# Substitutions in a nanobody against a Paenibacillus tetratricopeptide repeat protein

The surface this nanobody covers is made mostly of helices, with a few loop residues, and mixes aromatic and other hydrophobic side chains with polar and charged ones. It belongs to a tetratricopeptide repeat protein from Paenibacillus, and the sequence here may be just one domain.

Target: MEKALLEQLNLWHRDKEYEKIIAAILEISEQERDYDAVGHLARAMNNLERYEEAVQQLLTIDKQGENDPLWHFRLGYSYYYQSQYEEAVREFEIANKLDPEDKSALMFLD

Starting nanobody (VHH): EVQLVESGGGLVQPGGSLRLSCAASGSIGNIIIMAWYRQAPGKGRELVAGIYRGGGTVYADSVKGRFTISRDNAKNTLYLQMNSLRPEDTAVYYCAFSDQYGGTLSSLDYWGQGTLVTVSS

Predicted complex (target, then binder):
Amino acid sequence: MEKALLEQLNLWHRDKEYEKIIAAILEISEQERDYDAVGHLARAMNNLERYEEAVQQLLTIDKQGENDPLWHFRLGYSYYYQSQYEEAVREFEIANKLDPEDKSALMFLD
Amino acid sequence: EVQLVESGGGLVQPGGSLRLSCAASGSIGNIIIMAWYRQAPGKGRELVAGIYRGGGTVYADSVKGRFTISRDNAKNTLYLQMNSLRPEDTAVYYCAFSDQYGGTLSSLDYWGQGTLVTVSS
Repeated sequence: MEKALLEQLNLWHRDKEYEKIIAAILEISEQERDYDAVGHLARAMNNLERYEEAVQQLLTIDKQGENDPLWHFRLGYSYYYQSQYEEAVREFEIANKLDPEDKSALMFLD
Repeated sequence: EVQLVESGGGLVQPGGSLRLSCAASGSIGNIIIMAWYRQAPGKGRELVAGIYRGGGTVYADSVKGRFTISRDNAKNTLYLQMNSLRPEDTAVYYCAFSDQYGGTLSSLDYWGQGTLVTVSS
């Protein structure tokens, strides 16, 4: 991902311009969307409550993400808000195991 | 513009108690997550406690059983009840929150200026 695009995506996230994030990433051909681009896309979709689409996007990078606690956390978040609690718990538990010092996933396991 | 104002810090004896408050001013959206962090002199900032919109909470191991995080949904106010205080709890305490999904606790969007808690005999 180009540095200029990354900076713009972060500014749009700060300003809650989630549709602009999605539009910009969807203009990139699917083969050229890297791991970070798909992550930004899914985060923007989750903020728009487009949880099923966020899951679909996250699963396209599952091999790259399977050892990344952030990927599992985002997937668990999407499942949680779709009331898919068994799937959410599984993902949050993996996120916590991969990075036990980051306690974010534990807030959802109670 | 959103501002977070912490209050309730001060000097207290070991074994004492303090209650920290964090009030949000300005126009804020739907709060997703709120947390307390602290930073002791010469150390990095560390999570103390977090509370999620659905009511789930998390605590650092060093404060479990002694500290309680809570929020007043009507006032957009975050609290930290600190009991059985120890000299190791001496730090500047910061509240932080986010009104959007950003990922983990390490990516909170709004931060307060901090309130000093000193635990000393």

All structures and outcomes are computed, so a ranking reflects how good the modelled interface looks, with no experiment behind it. Numbering runs sequentially along each chain, without an antibody scheme. Substitutions are always in the binder. Each mutant is built on the running best and replaces it only by ranking higher.

## L105→F

Binder L105, in CDR3, rests against target S104 and M107 and hydrogen-bonds to S104 through its backbone. Predicted affinity is about unchanged, so the starting design stays. Phenylalanine keeps those contacts and reaches target K103, while binder Y52 loses its packing against target Y81. Either hydrophobic side chain seems to fit.

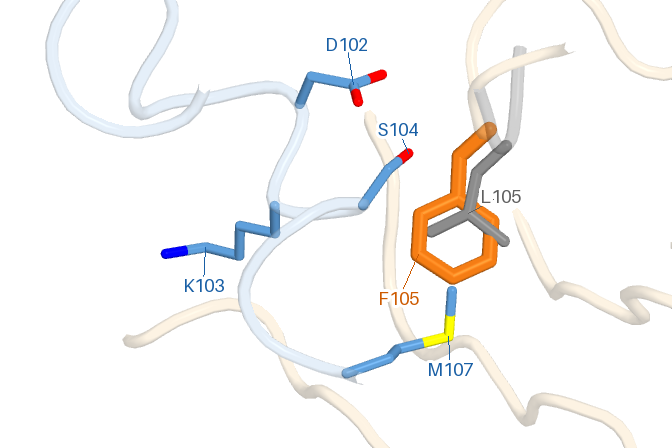
L105→F near target K103, S104 and M107, with the old side chain gray, the new one orange and target residues blue. Dashes in these pictures mark polar contacts in a single prediction; the description keeps to bonds found in a majority of the models.

## I32→Q/Y52→F/Y101→A/L105→F

Binder I32 in CDR1 has no steady contact. In CDR2, Y52 hydrogen-bonds to target Y81 and packs against Y81, M107 and F108. In CDR3, Y101 lies against target R43, N46, N47 and Y77, and L105 against S104 and M107.

This mutant ranks higher and becomes the running best. Binder F52 gives up Y81 but retains M107 and F108, Q32 grazes Y77, and F105 again adds K103. A101 preserves a backbone hydrogen bond to target N47 and packs against N47 and Y77, suggesting the ring is dispensable. No single substitution can take the credit.

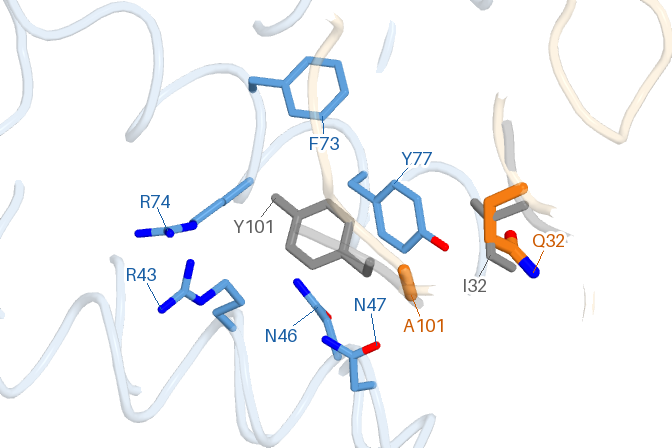
Y101→A and I32→Q with target R43, N46, N47 and Y77.

## G29→P/A101→D

Binder G29 in CDR1 brushes target K16, and A101 sits against N47 and Y77. Predicted affinity decreases sharply. P29 has no steady contact, while D101 keeps the backbone bond to N47 but packs only against Y77. A carboxylate may be costly to shield from water here, or proline may distort CDR1.

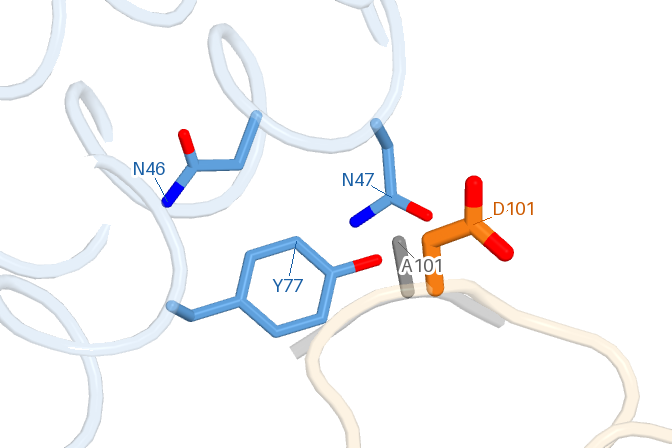
A101→D beside target N46, N47 and Y77.

## Q32→I/F105→L

Binder Q32 grazes target Y77, and F105 covers K103, S104 and M107. Restoring both original residues leaves the ranking about level, with essentially the same contacts at both positions. The earlier gain therefore probably comes from Y52→F, Y101→A or both. Q32 and F105 stay.

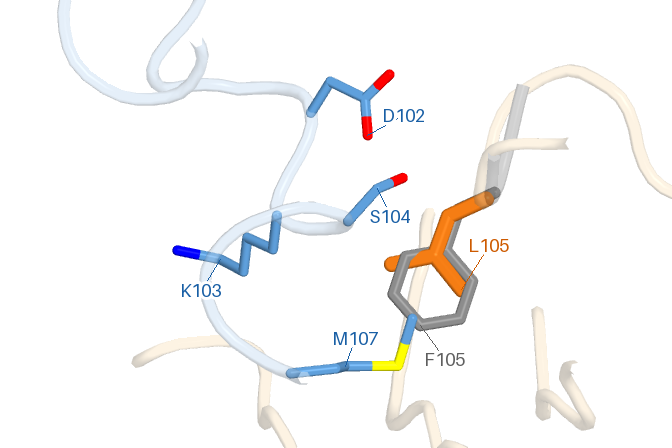
F105→L next to target K103, S104 and M107.

## G56→M/G102→L/F105→L/Y110→W

Binder G56 lies at the edge of target M107, G102 near F73 and Y77, and Y110 near K16, while F105 packs against K103, S104 and M107. The mutant ranks far lower, and no reliable complex emerges. Leucine is tolerated at 105 in other designs, so suspicion falls on the other substitutions, perhaps bulk where glycine leaves little room.

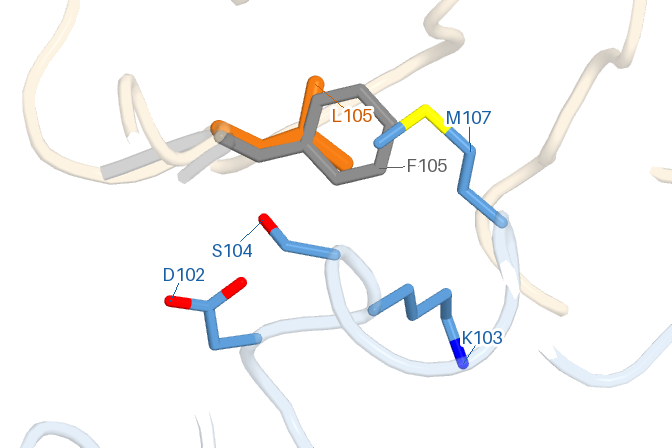
F105→L with target D102, K103, S104 and M107.

## T104→P

Binder T104 in CDR3 nestles against target F73 and S104. This substitution alone causes a large decrease in predicted affinity and leaves the binding mode uncertain. Proline removes the backbone NH and restricts the backbone angles, which may disturb the loop beside F105.

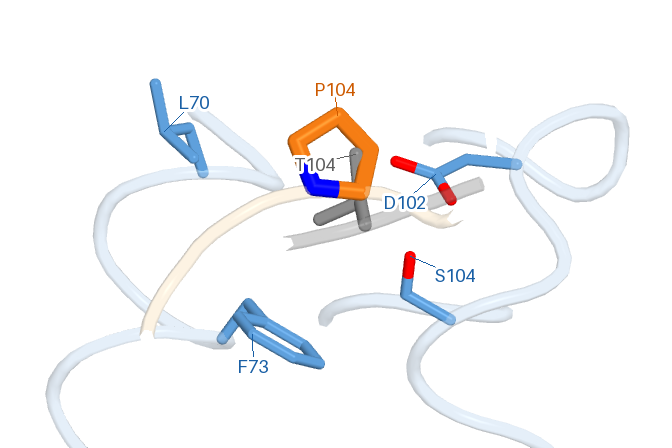
T104→P near target L70, F73 and S104.

## V58→A

Binder V58 in CDR2 contacts target K103, L106 and M107. Predicted affinity increases, and A58 is carried forward. Alanine retains packing only against L106, so the contacts do not explain the gain. Possibly a smaller side chain lets this helix settle more comfortably against the nanobody.

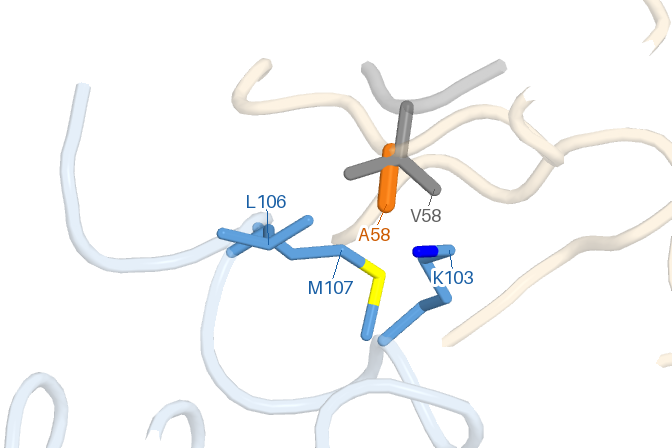
V58→A facing target K103, L106 and M107.

## F52→R/G103→S

Binder F52 now packs against target Y80, M107 and F108, while G103 in CDR3 skims F73. The pair ranks higher and gives a new running best.

Binder R52 still lies against M107 and F108, and adds hydrogen bonds to Y80 and the M107 backbone. Arginine suits such a site because its aliphatic stem can pack while its tip donates hydrogen bonds. S103 still only skims F73, so R52 is the likelier contributor, though it is not tested alone.

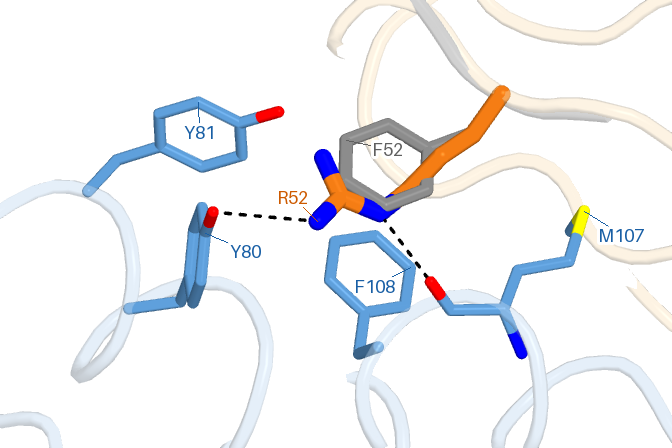
F52→R among target Y80, Y81, M107 and F108.

## Y59→S

Binder Y59 in CDR2 makes only glancing contact with target K103. Predicted affinity holds about steady, and Y59 is kept. Serine is equally peripheral, suggesting the ring contributes little. Elsewhere, binder Q100 loses a hydrogen bond to target H13 without evident cost.

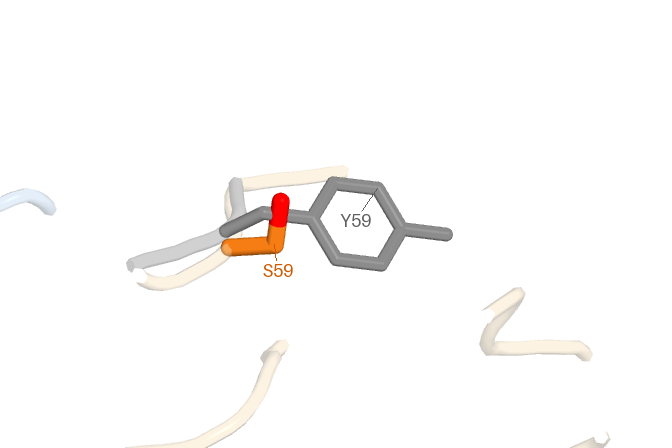
Y59→S, with no target residue near enough to draw.

## I51→Y/D99→Y/S103→D/S106→F

Binder D99 in CDR3 forms a salt bridge with target K16. Binder I51, S103 and S106 lightly touch target M107, F73 and D102, respectively. Predicted affinity decreases steeply, and the model cannot place the nanobody with confidence. Tyrosine cannot replace the salt bridge, but the added bulk or the new charge at 103 could also be responsible.

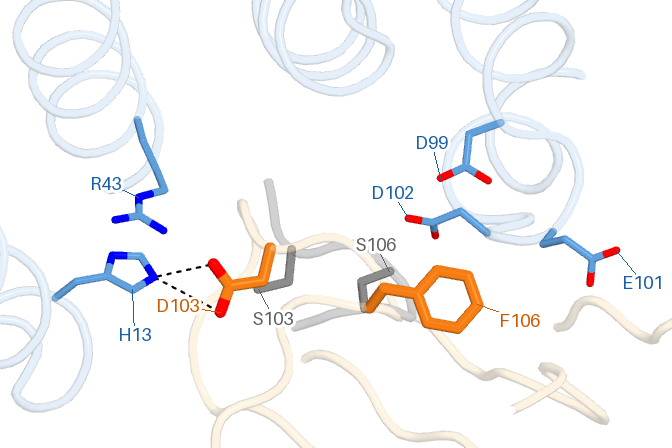
S103→D and S106→F with target H13, R43, D99, E101 and D102.

## G29→W/Y59→E/T104→R/S106→R

Binder G29, Y59 and S106 sit at the fringes of target K16, K103 and D102, respectively, and T104 packs against F73 and S104. The mutant ranks about the same and is not adopted.

Binder R104 extends its packing to target L70 and D102, and R106 forms salt bridges with target D99 and D102. W29 finds no steady partner, and E59 stays marginal. Exposed salt bridges often repay little more than the cost of displacing water, which may apply here.

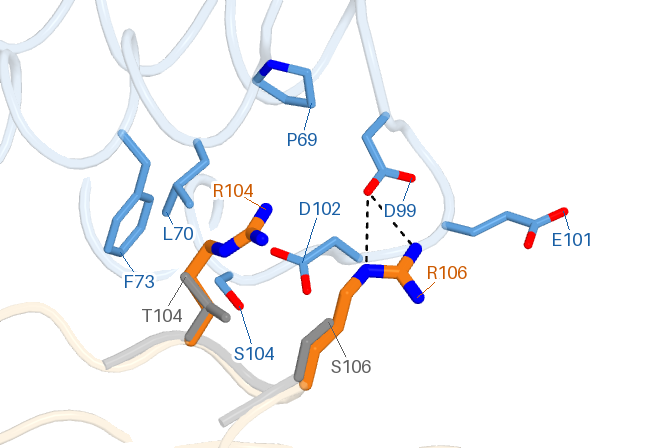
T104→R and S106→R near target L70, F73, D99 and D102.

## N30→R/Q100→E

Binder N30 in CDR1 has no stable partner. Q100 in CDR3 hydrogen-bonds to target Y18 and to both the side chain and backbone of H13, and packs against H13 and K16. Predicted affinity decreases.

Binder R30 gains a salt bridge to target E49, and E100 gains one to R43. However, E100 loses Y18, K16 and the H13 backbone, whose carbonyl needs a donor that charged glutamate lacks. That trade may be unfavorable, although R30 could also be at fault.

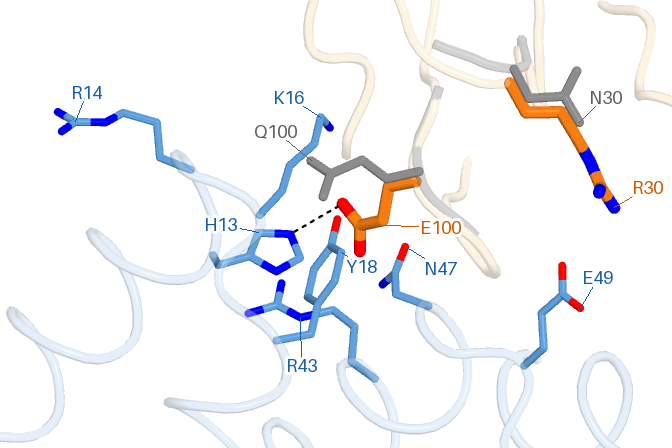
Q100→E and N30→R with target H13, K16, Y18, R43 and E49.

## F105→R/S106→F

Binder F105 packs against target K103, S104 and M107, with a backbone bond to S104, and S106 grazes target D102. This pair ranks much lower. Both new residues pack only against D102, and the former contacts of position 105 vanish. Losing that hydrophobic anchor is a plausible cause, though F106 may contribute.

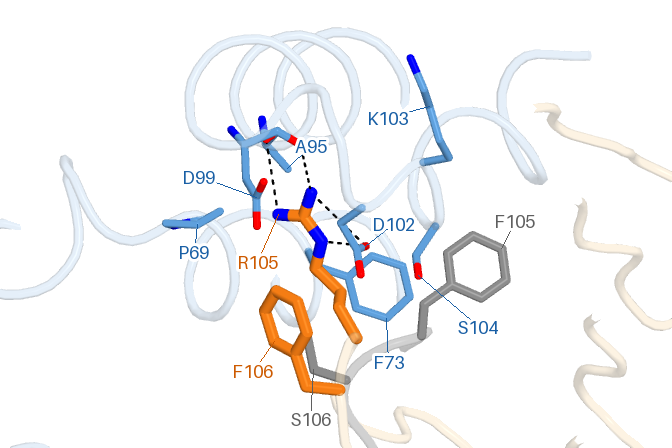
F105→R and S106→F near target D102, K103 and S104, with the old binder laid onto the new pose.

## Q100→Y

Binder Q100 engages target H13, K16 and Y18. With tyrosine, predicted affinity scarcely moves, and Q100 remains. Y100 makes none of glutamine's hydrogen bonds and instead packs against target H13 and R43. Those bonds are evidently replaceable, perhaps because aromatic packing compensates.

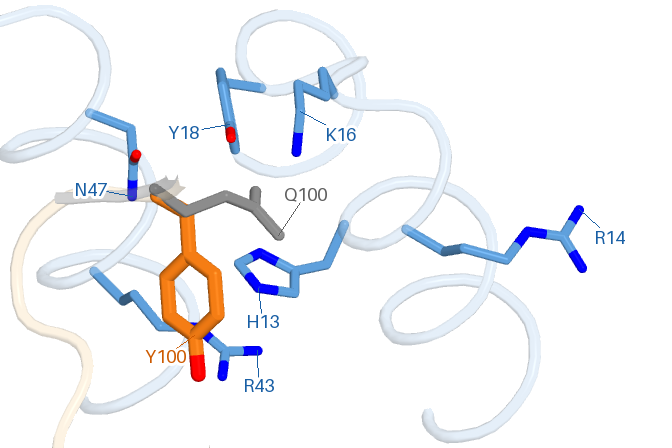
Q100→Y beside target H13, K16, Y18 and R43.

## G29→S/A101→D/T104→P/F105→Y

Binder G29 brushes target K16, A101 contacts N47 and Y77, T104 meets F73 and S104, and F105 covers K103, S104 and M107. Predicted affinity decreases by a wide margin.

Binder D101 leaves N47 to hydrogen-bond with target Y81, and R52 also switches to Y81, abandoning its bonds to Y80 and M107. P104 retains only F73, Y105 preserves phenylalanine's contacts, and S29 has no steady partner. Proline is a strong suspect given its effect alone, and D101 again accompanies a loss.

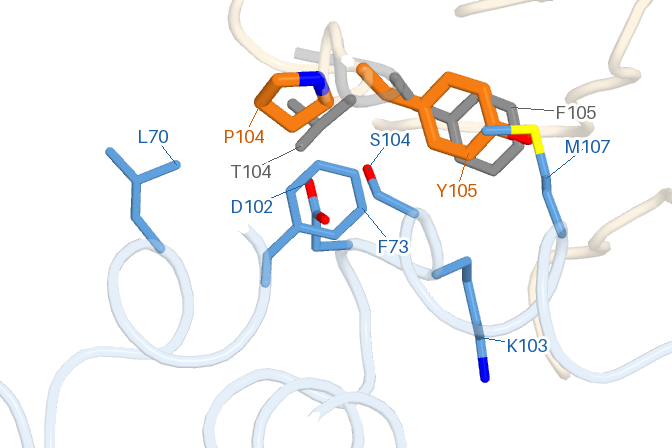
F105→Y and T104→P with target F73, K103, S104 and M107.

## G56→D/D99→Y/Q100→W/G102→M

Binder G56 skims target M107, and G102 skims F73 and Y77. Binder D99 pairs with target K16, while Q100 bonds to H13 and Y18. The mutant ranks far lower, with no trustworthy pose to inspect. Replacing both glycines and removing the K16 salt bridge each recur from earlier large losses, but neither is isolated.

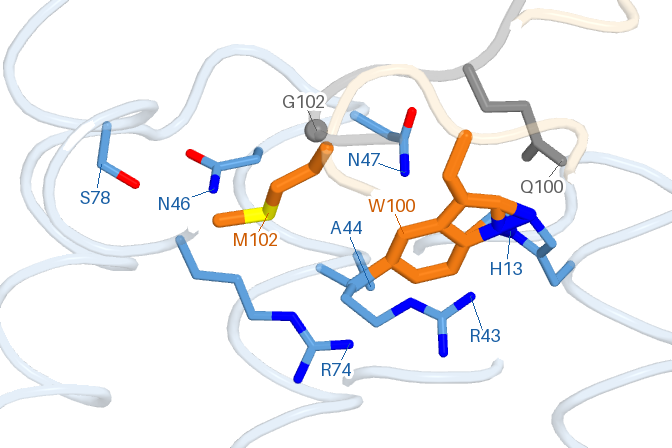
Q100→W and G102→M near target H13, R43, N47 and R74.

## R52→Y/G56→S/Q100→R/F105→L

Binder R52 bonds to target Y80 and the M107 backbone, and G56 grazes M107. Q100 contacts target H13, K16 and Y18, and F105 covers K103, S104 and M107. A large decrease in predicted affinity follows.

Binder Y52 trades arginine's hydrogen bonds for one to target Y81. R100 bonds to the H13 and R14 backbones but brings positive charge close to K16. These changes may outweigh the new bonds from S56 to target M107 and D110. L105 preserves the contacts at its position.

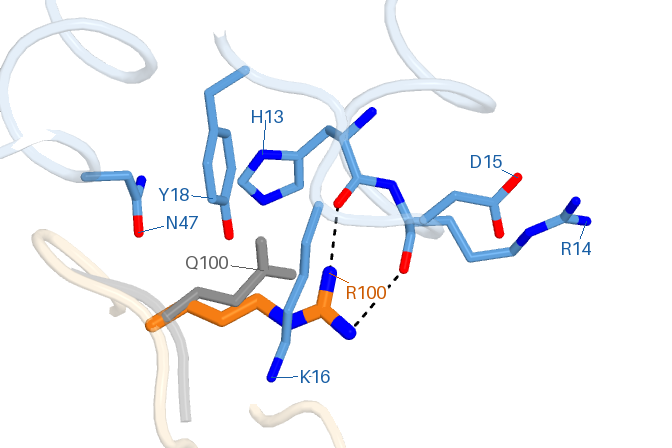
Q100→R with target H13, R14, K16 and Y18.

## A58→Q/T104→I

Binder A58 now only lightly touches target K103, L106 and M107, while T104 packs against F73 and S104. The result ranks far lower. I104 keeps threonine's partners, and Q58 packs against K103, L106 and M107, but the binder's framework L47 loses target K103. Crowding at 58 would fit alanine's advantage over valine, though isoleucine at 104 may share the blame.

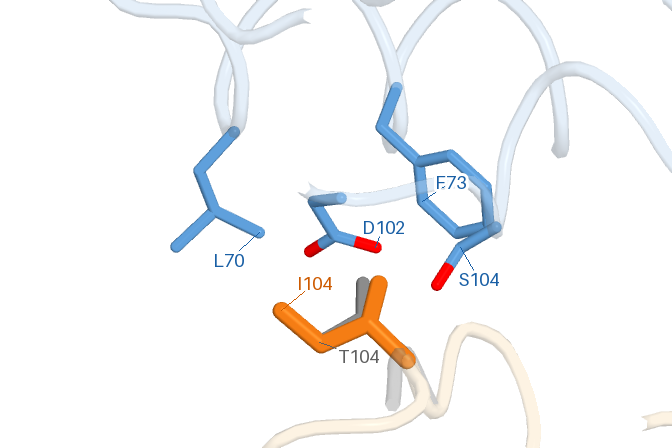
T104→I beside target L70, F73 and S104.

## R52→F/Q100→E

Binder R52 hydrogen-bonds to target Y80 and M107, and Q100 to H13 and Y18. Predicted affinity decreases greatly. F52 packs against target Y80, M107 and F108 without hydrogen bonds, and E100 holds only H13. A new bond from binder Q32 to target Y77 does not compensate. The loss is larger than with N30→R/Q100→E, consistent with R52 mattering.

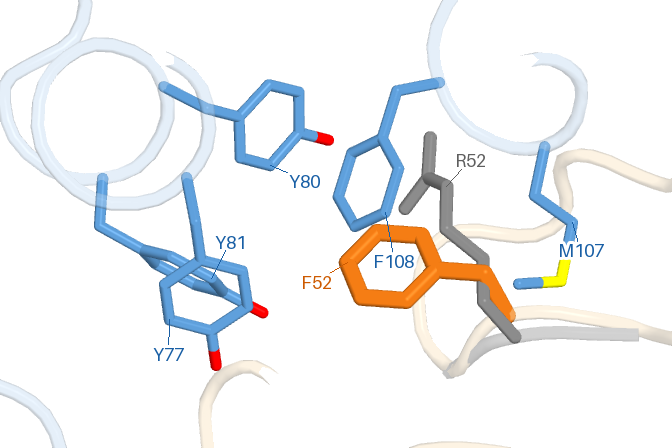
R52→F among target Y80, M107 and F108.

## The overall best and what this target wants

The best design carries I32→Q/Y52→R/V58→A/Y101→A/G103→S/L105→F. It ranks far higher than the start, and its interface is predicted with confidence.

Final sequence: EVQLVESGGGLVQPGGSLRLSCAASGSIGNIQIMAWYRQAPGKGRELVAGIRRGGGTAYADSVKGRFTISRDNAKNTLYLQMNSLRPEDTAVYYCAFSDQAGSTFSSLDYWGQGTLVTVSS

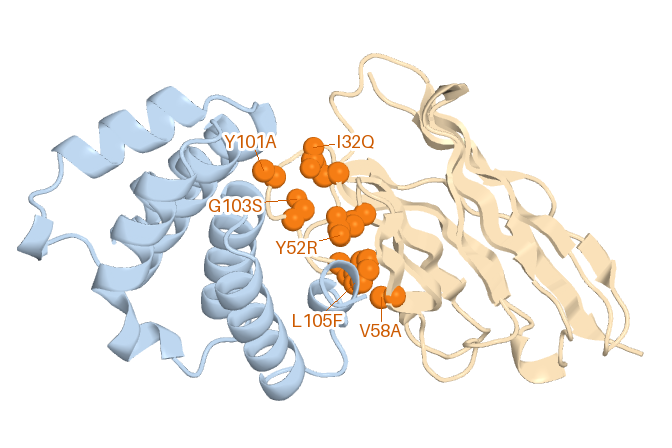
The final complex, with the target pale blue, the binder pale orange and side chains that differ from the start as orange spheres.

The predictions favor covering target M107 with binder I33, the stem of R52, and phenylalanine or leucine at 105, whose backbone also bonds to target S104. Arginine appears best at 52 because it combines packing with hydrogen bonds to target Y80 and M107. Small side chains are favored at binder 58, and probably at 101, where alanine preserves the backbone bond to target N47.

Around that center, the best model keeps binder D99 paired with target K16, framework L47 and D61 against target K103, and binder T104 against target F73. Neutral glutamine or tyrosine suits binder 100, beside target H13.

The clearest thing to avoid is proline at binder 104. Combined substitutions also argue, less firmly, against charge at 100 or 101, arginine at 105, glutamine at 58, losing D99, and replacing G56 or G102. Extra salt bridges at the rim bring no predicted gain in the combinations tried.